# Sequence changes in a minibinder against spermidine synthase

The target was spermidine synthase from Mesangiospermae.

Target sequence: MAAENVAADLPVKRQREEEEEDQQNGLSQNDSSTPQGLSAVIPGWFSEISPMWPGEAHSLKVEKILFQGRSDYQNVMVFQSSTYGKVLVLDGVIQLTERDECAYQEMITHLPLCSIPNPKKVLVIGGGDGGVLREVSRHSSVEKIDICEIDKMVVDVSKEFFPDIAVGFEDPRVSLHIGDGVAFFEGSSRRIL

Starting binder: MENSYAAIIQHGGDSIVLFADEDDWTAILMRRGRVRIYRDIPRDDIDDILEFAIEEFEEFRRR

Computed backbone of the complex, before any changes:
């Protein structure tokens, strides 16, 4: 159940201008009930509804929930899907699945890096699952990789449940910074010292 | 080539990629359903690149 709010189906209801509630009534922080995104209509399924695709829900059958928790920033869930492998979900939105994550990570990494000769330094903002790092690591000209991810729980969960993706953190060129990506980007380019 | 630099910013399925080629920056914004490419951004003014990226990043956060 519950979604407590969205009860059934299409919550869209709103996420809907909601407003405050959504910002959290912080309600079921403990998920003892139905975790965010699980369908109240057909038990055992997860459904993502996005304003970008109104009128659609992308649903995956859940074989097992492997992790549920809330960080200081978001709800984090990992579940085993029957057809997509493990799935990482943040605040009800699928972030990756083992079946198809590499297409995203490869595209957003190799398109830019193959467009410049001998890239030397790469900054990643977000990407706490490690997939972009894995793909950047394939570029031997790169000498330094900085990644700034605000939510340490995403990094920890990714290392535990998605080691083939989080292997990107193991490259010795990587420096991990936990913090606000906008502040990190500004600090990197505006040092007076 | 000395300071080829790339920044990859991911938020909620959207991405901004910034990279310098020679003396110019390129910015690629990838939102589900659309890709926008801004080329020939002067490299010498880091403040302009930062302001551009912040403005685009703030639009991502409106979702």
């Amino acid at each position: 159940m519950a979604a407590e709010n969205v009860a059934a189906d299409l919550p869209v209801k709103r996420q809907r201008e909601e407003e405050e509630e959504d910002q959290q009534n912080g309600l079921s922080q403990n998920d003892s009930s139905t975790p965010q995104g699980l369908s109240a209509v057909i038990p055992g399924w997860f459904s993502e509804i996005s304003p970008m695709w109104p009128g659609e829900a992308h649903s995956l059958k859940v074989e097992k929930i492997l992790f549920q928790g809330r960080s200081d920033y978001q709800n984090v869930m990992v579940f085993q899907s029957s057809t997509y492998g493990k799935v990482l979900v943040l605040d009800g939105v699928i972030q990756l699945t083992e079946r198809d994550e590499c297409a995203y990570q490869e595209m957003i990494t190799h398109l830019p890096l193959c467009s410049i000769p001998n890239p030397k330094k790469v900054l990643v903002i977000g990407g706490g699952d490690g997939g972009v790092l894995r793909e950047v690591s394939r570029h031997s000209s790169v000498e330094k990789i900085d990644i700034c991810e605000i939510d340490k729980m995403v990094v920890d969960v990714s290392k535990e449940f998605f080691p083939d993706i989080a292997v990107g953190f193991e490259d010795p060129r990587v420096s991990l910074h936990i913090g606000d990506g906008v502040a990190f980007f500004e600090g990197s380019s505006r040092r007076i010292l | 080539m000395e300071n080829s630099y790339a920044a990859i910013i991911q938020h909620g399925g959207d991405s901004i990629v910034l990279f310098a080629d020679e003396d110019d920056w390129t910015a690629i914004l990838m939102r589900r359903g659309r890709v926008r490419i801004y080329r020939d951004i002067p490299r010498d003014d880091i403040d302009d690149i930062l302001e551009f990226a912040i403005e685009e990043f703030e639009e991502f956060r409106r979702r």

All structures were computed, and the effect of each replacement was deduced from a model's assessment of the predicted interface, not from measurement.

## 1. L18Y

L18Y came out behind the starting design in the prediction and was dropped. Binder L18, in the second strand, had only grazed target F185. With tyrosine, the binder could not be placed reliably. The larger, more polar ring may have fitted poorly, but there were no dependable contacts to confirm this.

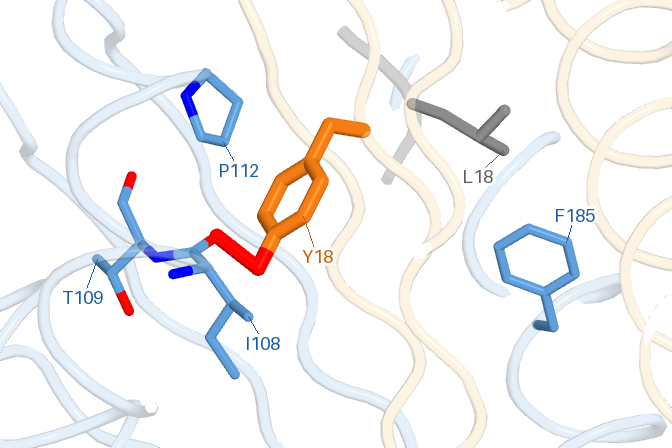
L18Y near target P112 and F185, with the old side chain in gray, the new one in orange and target residues in blue. Here and below, any dashes link polar atoms that lie close in one sampled model; a bond that most other predictions lack is treated as absent in the text.

## 2. G13R

G13R was predicted to strengthen binding greatly and became the best design so far. The glycine, in a binder loop, had made no consistent contact. Arginine formed a salt bridge with target E48, lay against target I94 and hydrogen-bonded to its backbone. The pose shifted, and binder Q10 gained packing on target Y104. A long, positively charged side chain probably let the loop reach groups that glycine could not.

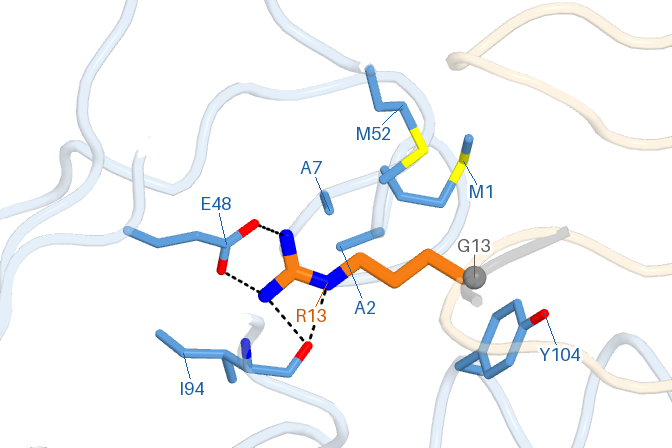
G13R with target residues including E48, I94 and Y104.

## 3. I9Y

The predicted effect of I9Y was strongly negative, so isoleucine stayed. Both side chains, in the binder's first strand, packed against target I125, but with tyrosine the pose moved and binder Y5 lost target L193. This strand paired backbone to backbone with the target, which may have left little room for an aromatic ring.

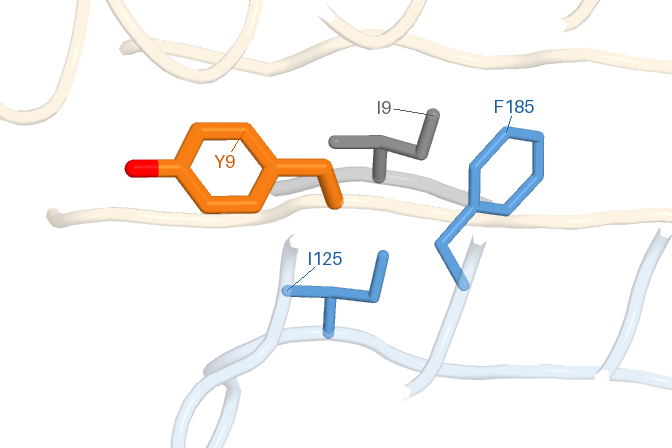
I9Y beside target I125 and F185.

## 4. I28L/I46L

I28L/I46L underperformed badly in silico and was discarded. Position 28, in the binder's third strand, touched target L111 with either side chain. In the binder's helix, L46 reached target L193, where isoleucine had made no stable contact. The pose shifted, but these contacts did not explain the loss. Leucine branches differently from isoleucine, so either replacement might have disturbed the binder's own packing.

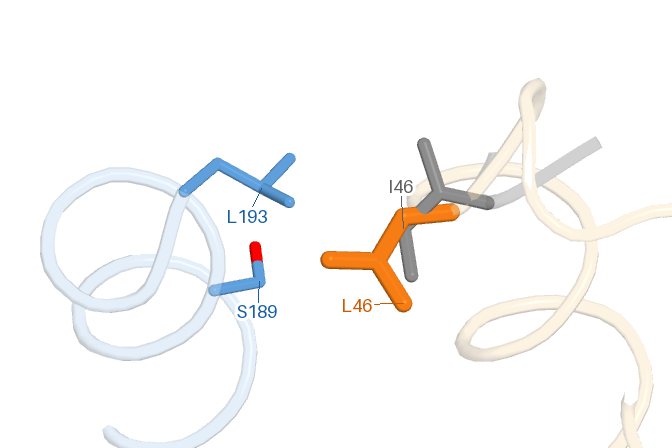
I46L near target S189 and L193, with the old binder superimposed on the new pose.

## 5. R13M/I54T/F57L

R13M/I54T/F57L was predicted to weaken binding and was not kept. Binder M13 packed on target Y104 but lacked arginine's links to target E48 and I94. In the binder's helix, T54 traded packing on target V182 and F185 for a hydrogen bond to E186. Binder L57 met target I125, V182 and F185, where phenylalanine had no lasting contact. The pose also shifted. Losing the loop's charge or putting a polar group on a hydrophobic patch could each have outweighed the new packing.

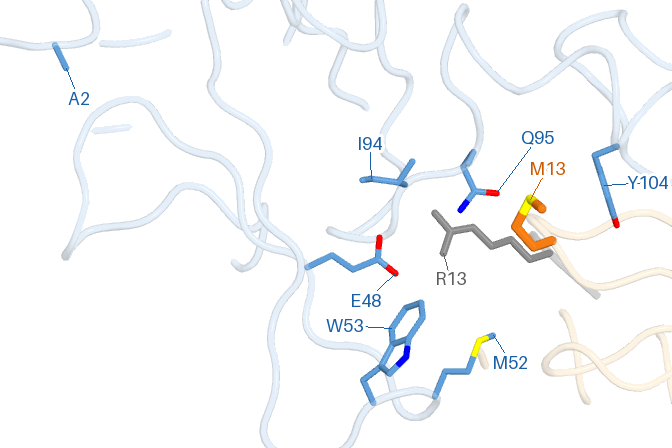
R13M with target residues including E48, I94 and Y104.

## 6. R13K

R13K was predicted to be tolerated, with no clear gain, so arginine remained. Lysine lost the contacts with target E48 and I94, while its backbone hydrogen-bonded to target Y104. Elsewhere, binder D47 gained a salt bridge with target R190. The E48 bridge thus seemed dispensable, and the length and positive charge shared by lysine and arginine may have mattered more than a particular partner.

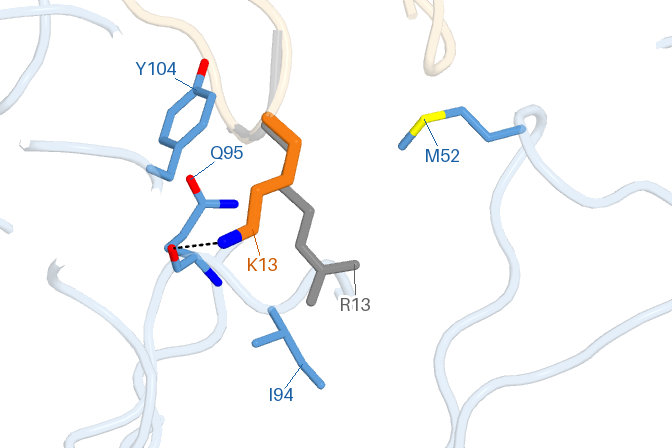
R13K near target I94, Q95 and Y104, with the old binder superimposed on the new pose.

## 7. A6V/V17A/D47R

A6V/V17A/D47R came out ahead in the prediction and became the best design so far. In the binder's first strand, V6 preserved the backbone pairing with target K121 and L123 and added packing on L113 and I116. In the second, the smaller A17 kept target P112 but lost I108. On the helix, D47 had lacked a consistent partner, whereas R47 formed a salt bridge with target E186 and lay against F185 and L193.

The pose shifted, with binder R13 now meeting target D100 and Y104, and binder I8 losing its side-chain packing. Better hydrophobic filling and the charge reversal were both plausible contributors, but neither was tested alone.

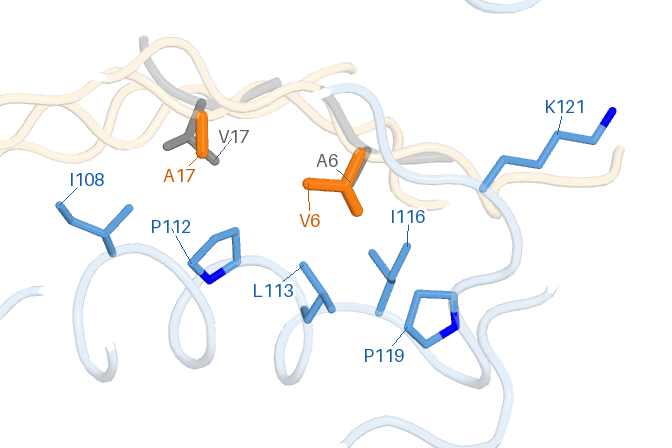
A6V and V17A with target I108, P112, L113 and I116.

## 8. G33R/R62A

G33R/R62A came out about level in the prediction and was not adopted. Binder loop position 33 had no regular target contact as glycine or arginine. On the helix, alanine removed only a glancing contact between binder R62 and target Y73. Both sites appeared peripheral in this design.

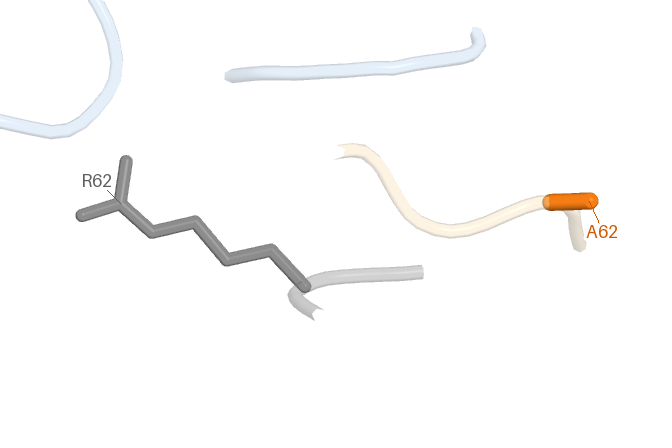
R62A, with the old binder superimposed on the new pose and no target residue close enough to draw.

## 9. I9M/G12L/I28W

I9M/G12L/I28W was predicted to be severely damaging and was dropped. Binder I9 had packed on target I125, the backbone of loop residue G12 had hydrogen-bonded to target Q95, and binder I28 had rested on target L111 and P112. The variant gave no trustworthy pose. Crowding by tryptophan, loss of glycine's flexibility or loss of a branched strand residue might each have been responsible.

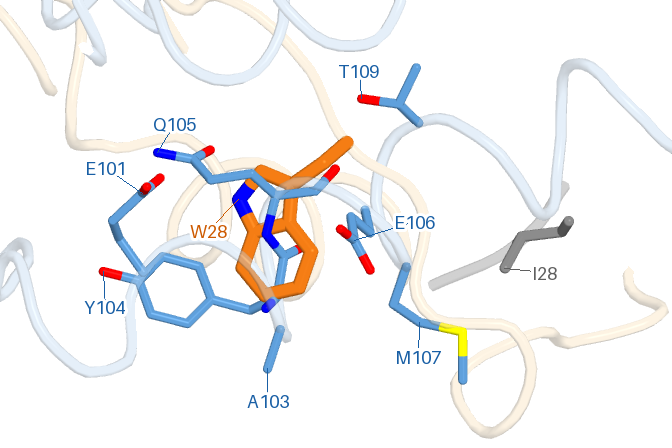
I28W near target Y104, M107 and T109, with the variant superimposed on the earlier design's pose.

## 10. R13G/I54L

R13G/I54L fell far behind in the prediction and was set aside. Glycine gave up the binder loop's salt bridge with target D100 and its packing on Y104, leaving a backbone hydrogen bond to Y104. Binder I54 had covered target I125, G181, V182 and F185, but leucine retained only V182, and the pose moved. The second variant suggested that removing arginine was costly, although the poorer helix packing may have contributed too.

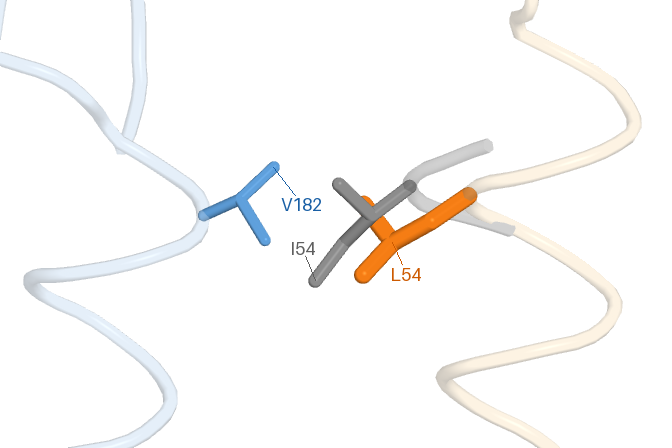
I54L beside target V182, with the old binder superimposed on the new pose.

## 11. A7V/D21Q

A7V/D21Q outperformed the best design so far in silico and took its place. In the binder's first strand, valine turned a marginal contact with target L123 into packing. In the second, D21 had only brushed target S115 and I116, whereas the longer, neutral glutamine hydrogen-bonded to the S115 backbone and lay against I116.

Binder Y5 also gained packing on target V122 and hydrogen bonds to D146 and R191, while binder S4 lost its backbone bonds to target K120 and K121. Both replacements seemed to close gaps, though their contributions could not be separated.

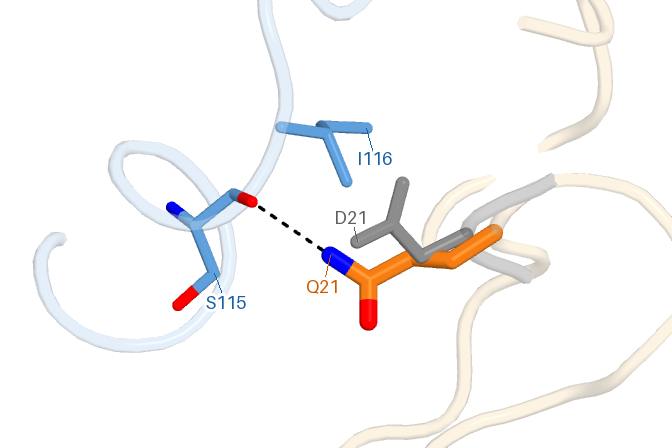
D21Q beside target S115 and I116.

## 12. Y5L/Q10R

The predicted effect of Y5L/Q10R was negative, and the variant was discarded. Binder Y5, in the loop before the first strand, had packed against target K121, V122, L123, R191 and I192. Leucine kept only K121 and I192 and, lacking a hydroxyl, lost the hydrogen bonds to D146 and R191. Binder R10 retained glutamine's contacts and added packing on target G127 and a salt bridge with D129. Losing the tyrosine was a plausible cause, but arginine could also have carried a cost.

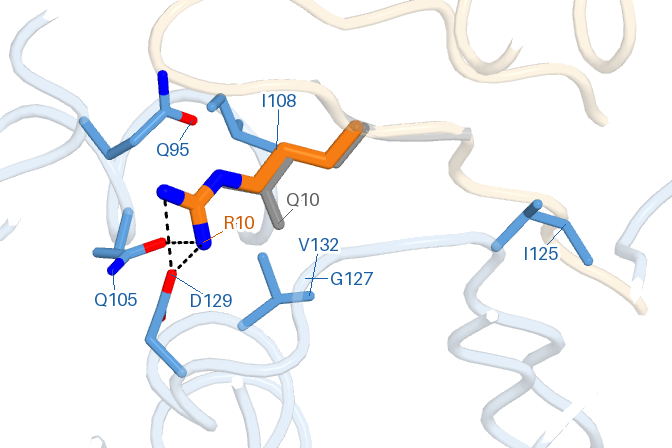
Q10R with target residues including Q105, I108, G127 and D129.

## 13. S15A/M30F

S15A/M30F had an essentially neutral predicted effect and was not carried forward. In the binder's second strand, A15 touched target I108 as serine had. In the third, F30 covered target M107, I108 and L111, like methionine. With the same partners reached, the hydroxyl at 15 seemed unnecessary, and either hydrophobic side chain seemed adequate at 30.

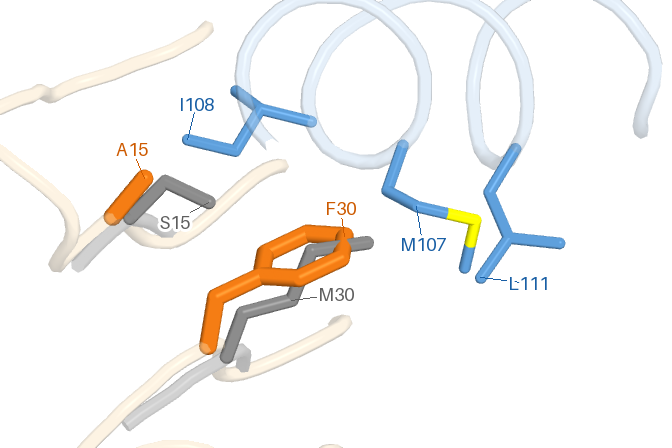
M30F and S15A beside target M107, I108 and L111.

## 14. D45N

D45N underperformed in silico, so aspartate stayed. Neither side chain at this position in the binder's helix made a consistent target contact. The pose nevertheless shifted: binder Y5 lost target D146 and R191, while binder S4 regained target K120 and K121. Removing the charge may have acted indirectly through the helix, but no local contact explained the result.

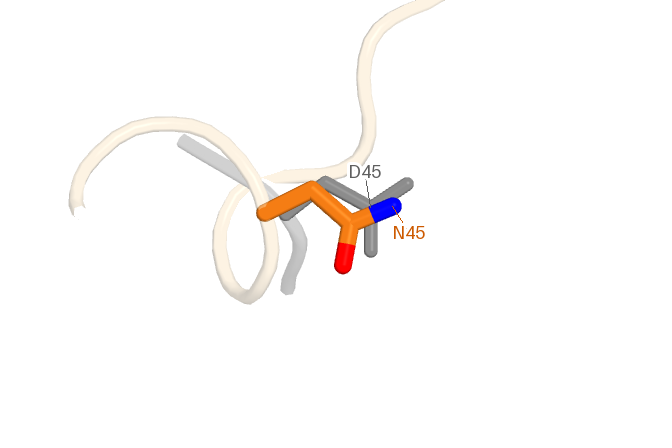
D45N, with no target residue close enough to draw.

## 15. Q10R/M30F/I46L

Q10R/M30F/I46L was predicted to weaken binding and was dropped. Binder R10 again formed a salt bridge with target D129, but this time lost packing on I108. Binder F30 kept methionine's partners, and L46 turned a faint contact with target L193 into packing. As the pose moved, binder E58 lost its hydrogen bond to target G181 and binder R61 lost target Q74. Since M30F had been tolerated alongside S15A, Q10R and I46L were the likelier causes, although neither was isolated.

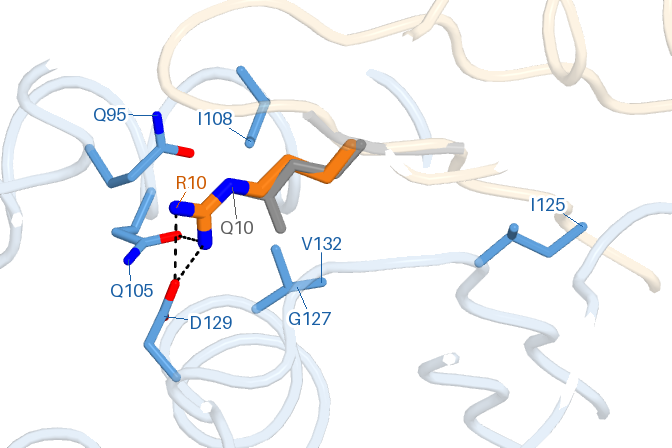
Q10R near target Q105, I125, G127 and D129.

## 16. L50V

L50V left predicted binding about unchanged, and leucine was retained. Both side chains, on the binder's helix, packed on target F185, so a smaller hydrophobic residue appeared sufficient. Binder Y5 lost target L123 and D146 while binder S4 regained target K120 and K121, an exchange with no evident net cost.

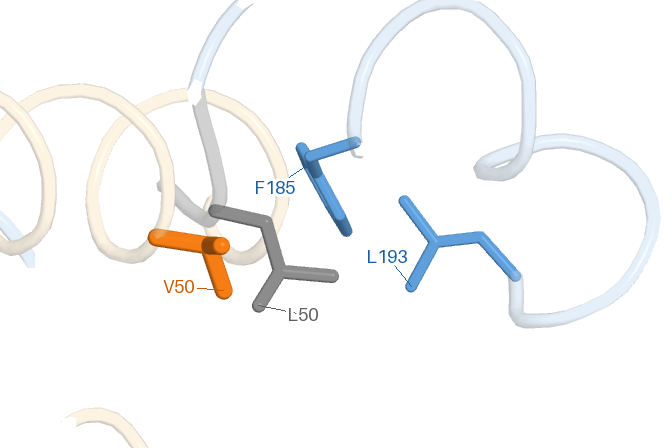
L50V beside target F185 and L193.

## What the predictions favored

The best design overall was variant 11, carrying A6V/A7V/G13R/V17A/D21Q/D47R. It came out far ahead of the start, with a confidently predicted interface.

Final binder: MENSYVVIIQHGRDSIALFAQEDDWTAILMRRGRVRIYRDIPRDDIRDILEFAIEEFEEFRRR

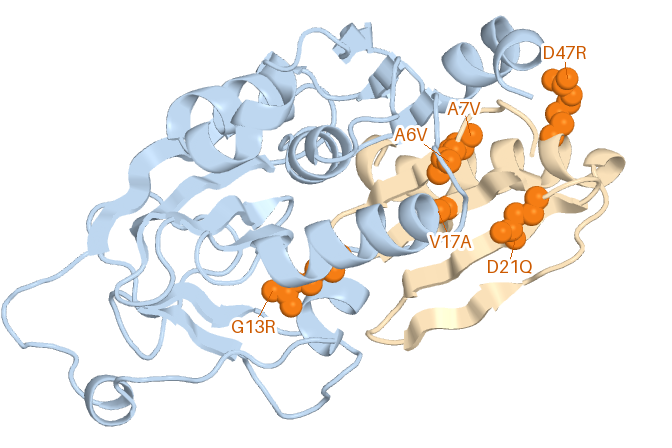
The final complex, with the target in pale blue, the binder in pale orange and side chains that differ from the start as orange spheres.

The predictions favored a binder whose V6, I8 and Q10 paired backbone to backbone with target K121, L123 and I125. Compact, branched hydrophobic side chains suited binder positions 6, 7 and 9, with tyrosine at 5 offering both packing and hydrogen bonds.

The target helix from M107 to I116 was covered by the binder's sheet, with small residues at 15 and 17, phenylalanine at 19, glutamine at 21, isoleucine at 28 and methionine or phenylalanine at 30. Target V182 and F185 suited hydrophobic helix residues: isoleucine at binder position 54 and leucine or valine at 50. The clearest single preference was for a long, positive side chain at binder position 13, near target D100 and Y104. Arginine at 47 belonged to a favorable combination.

In the binder, the predictions argued against tyrosine at 9 or 18, glycine at 13 and asparagine at 45. They also disfavored variants that replaced Y5, Q10, G12, I28, I46 or I54, though only in combination with other replacements. An added salt bridge or hydrophobic contact did not guarantee stronger predicted binding.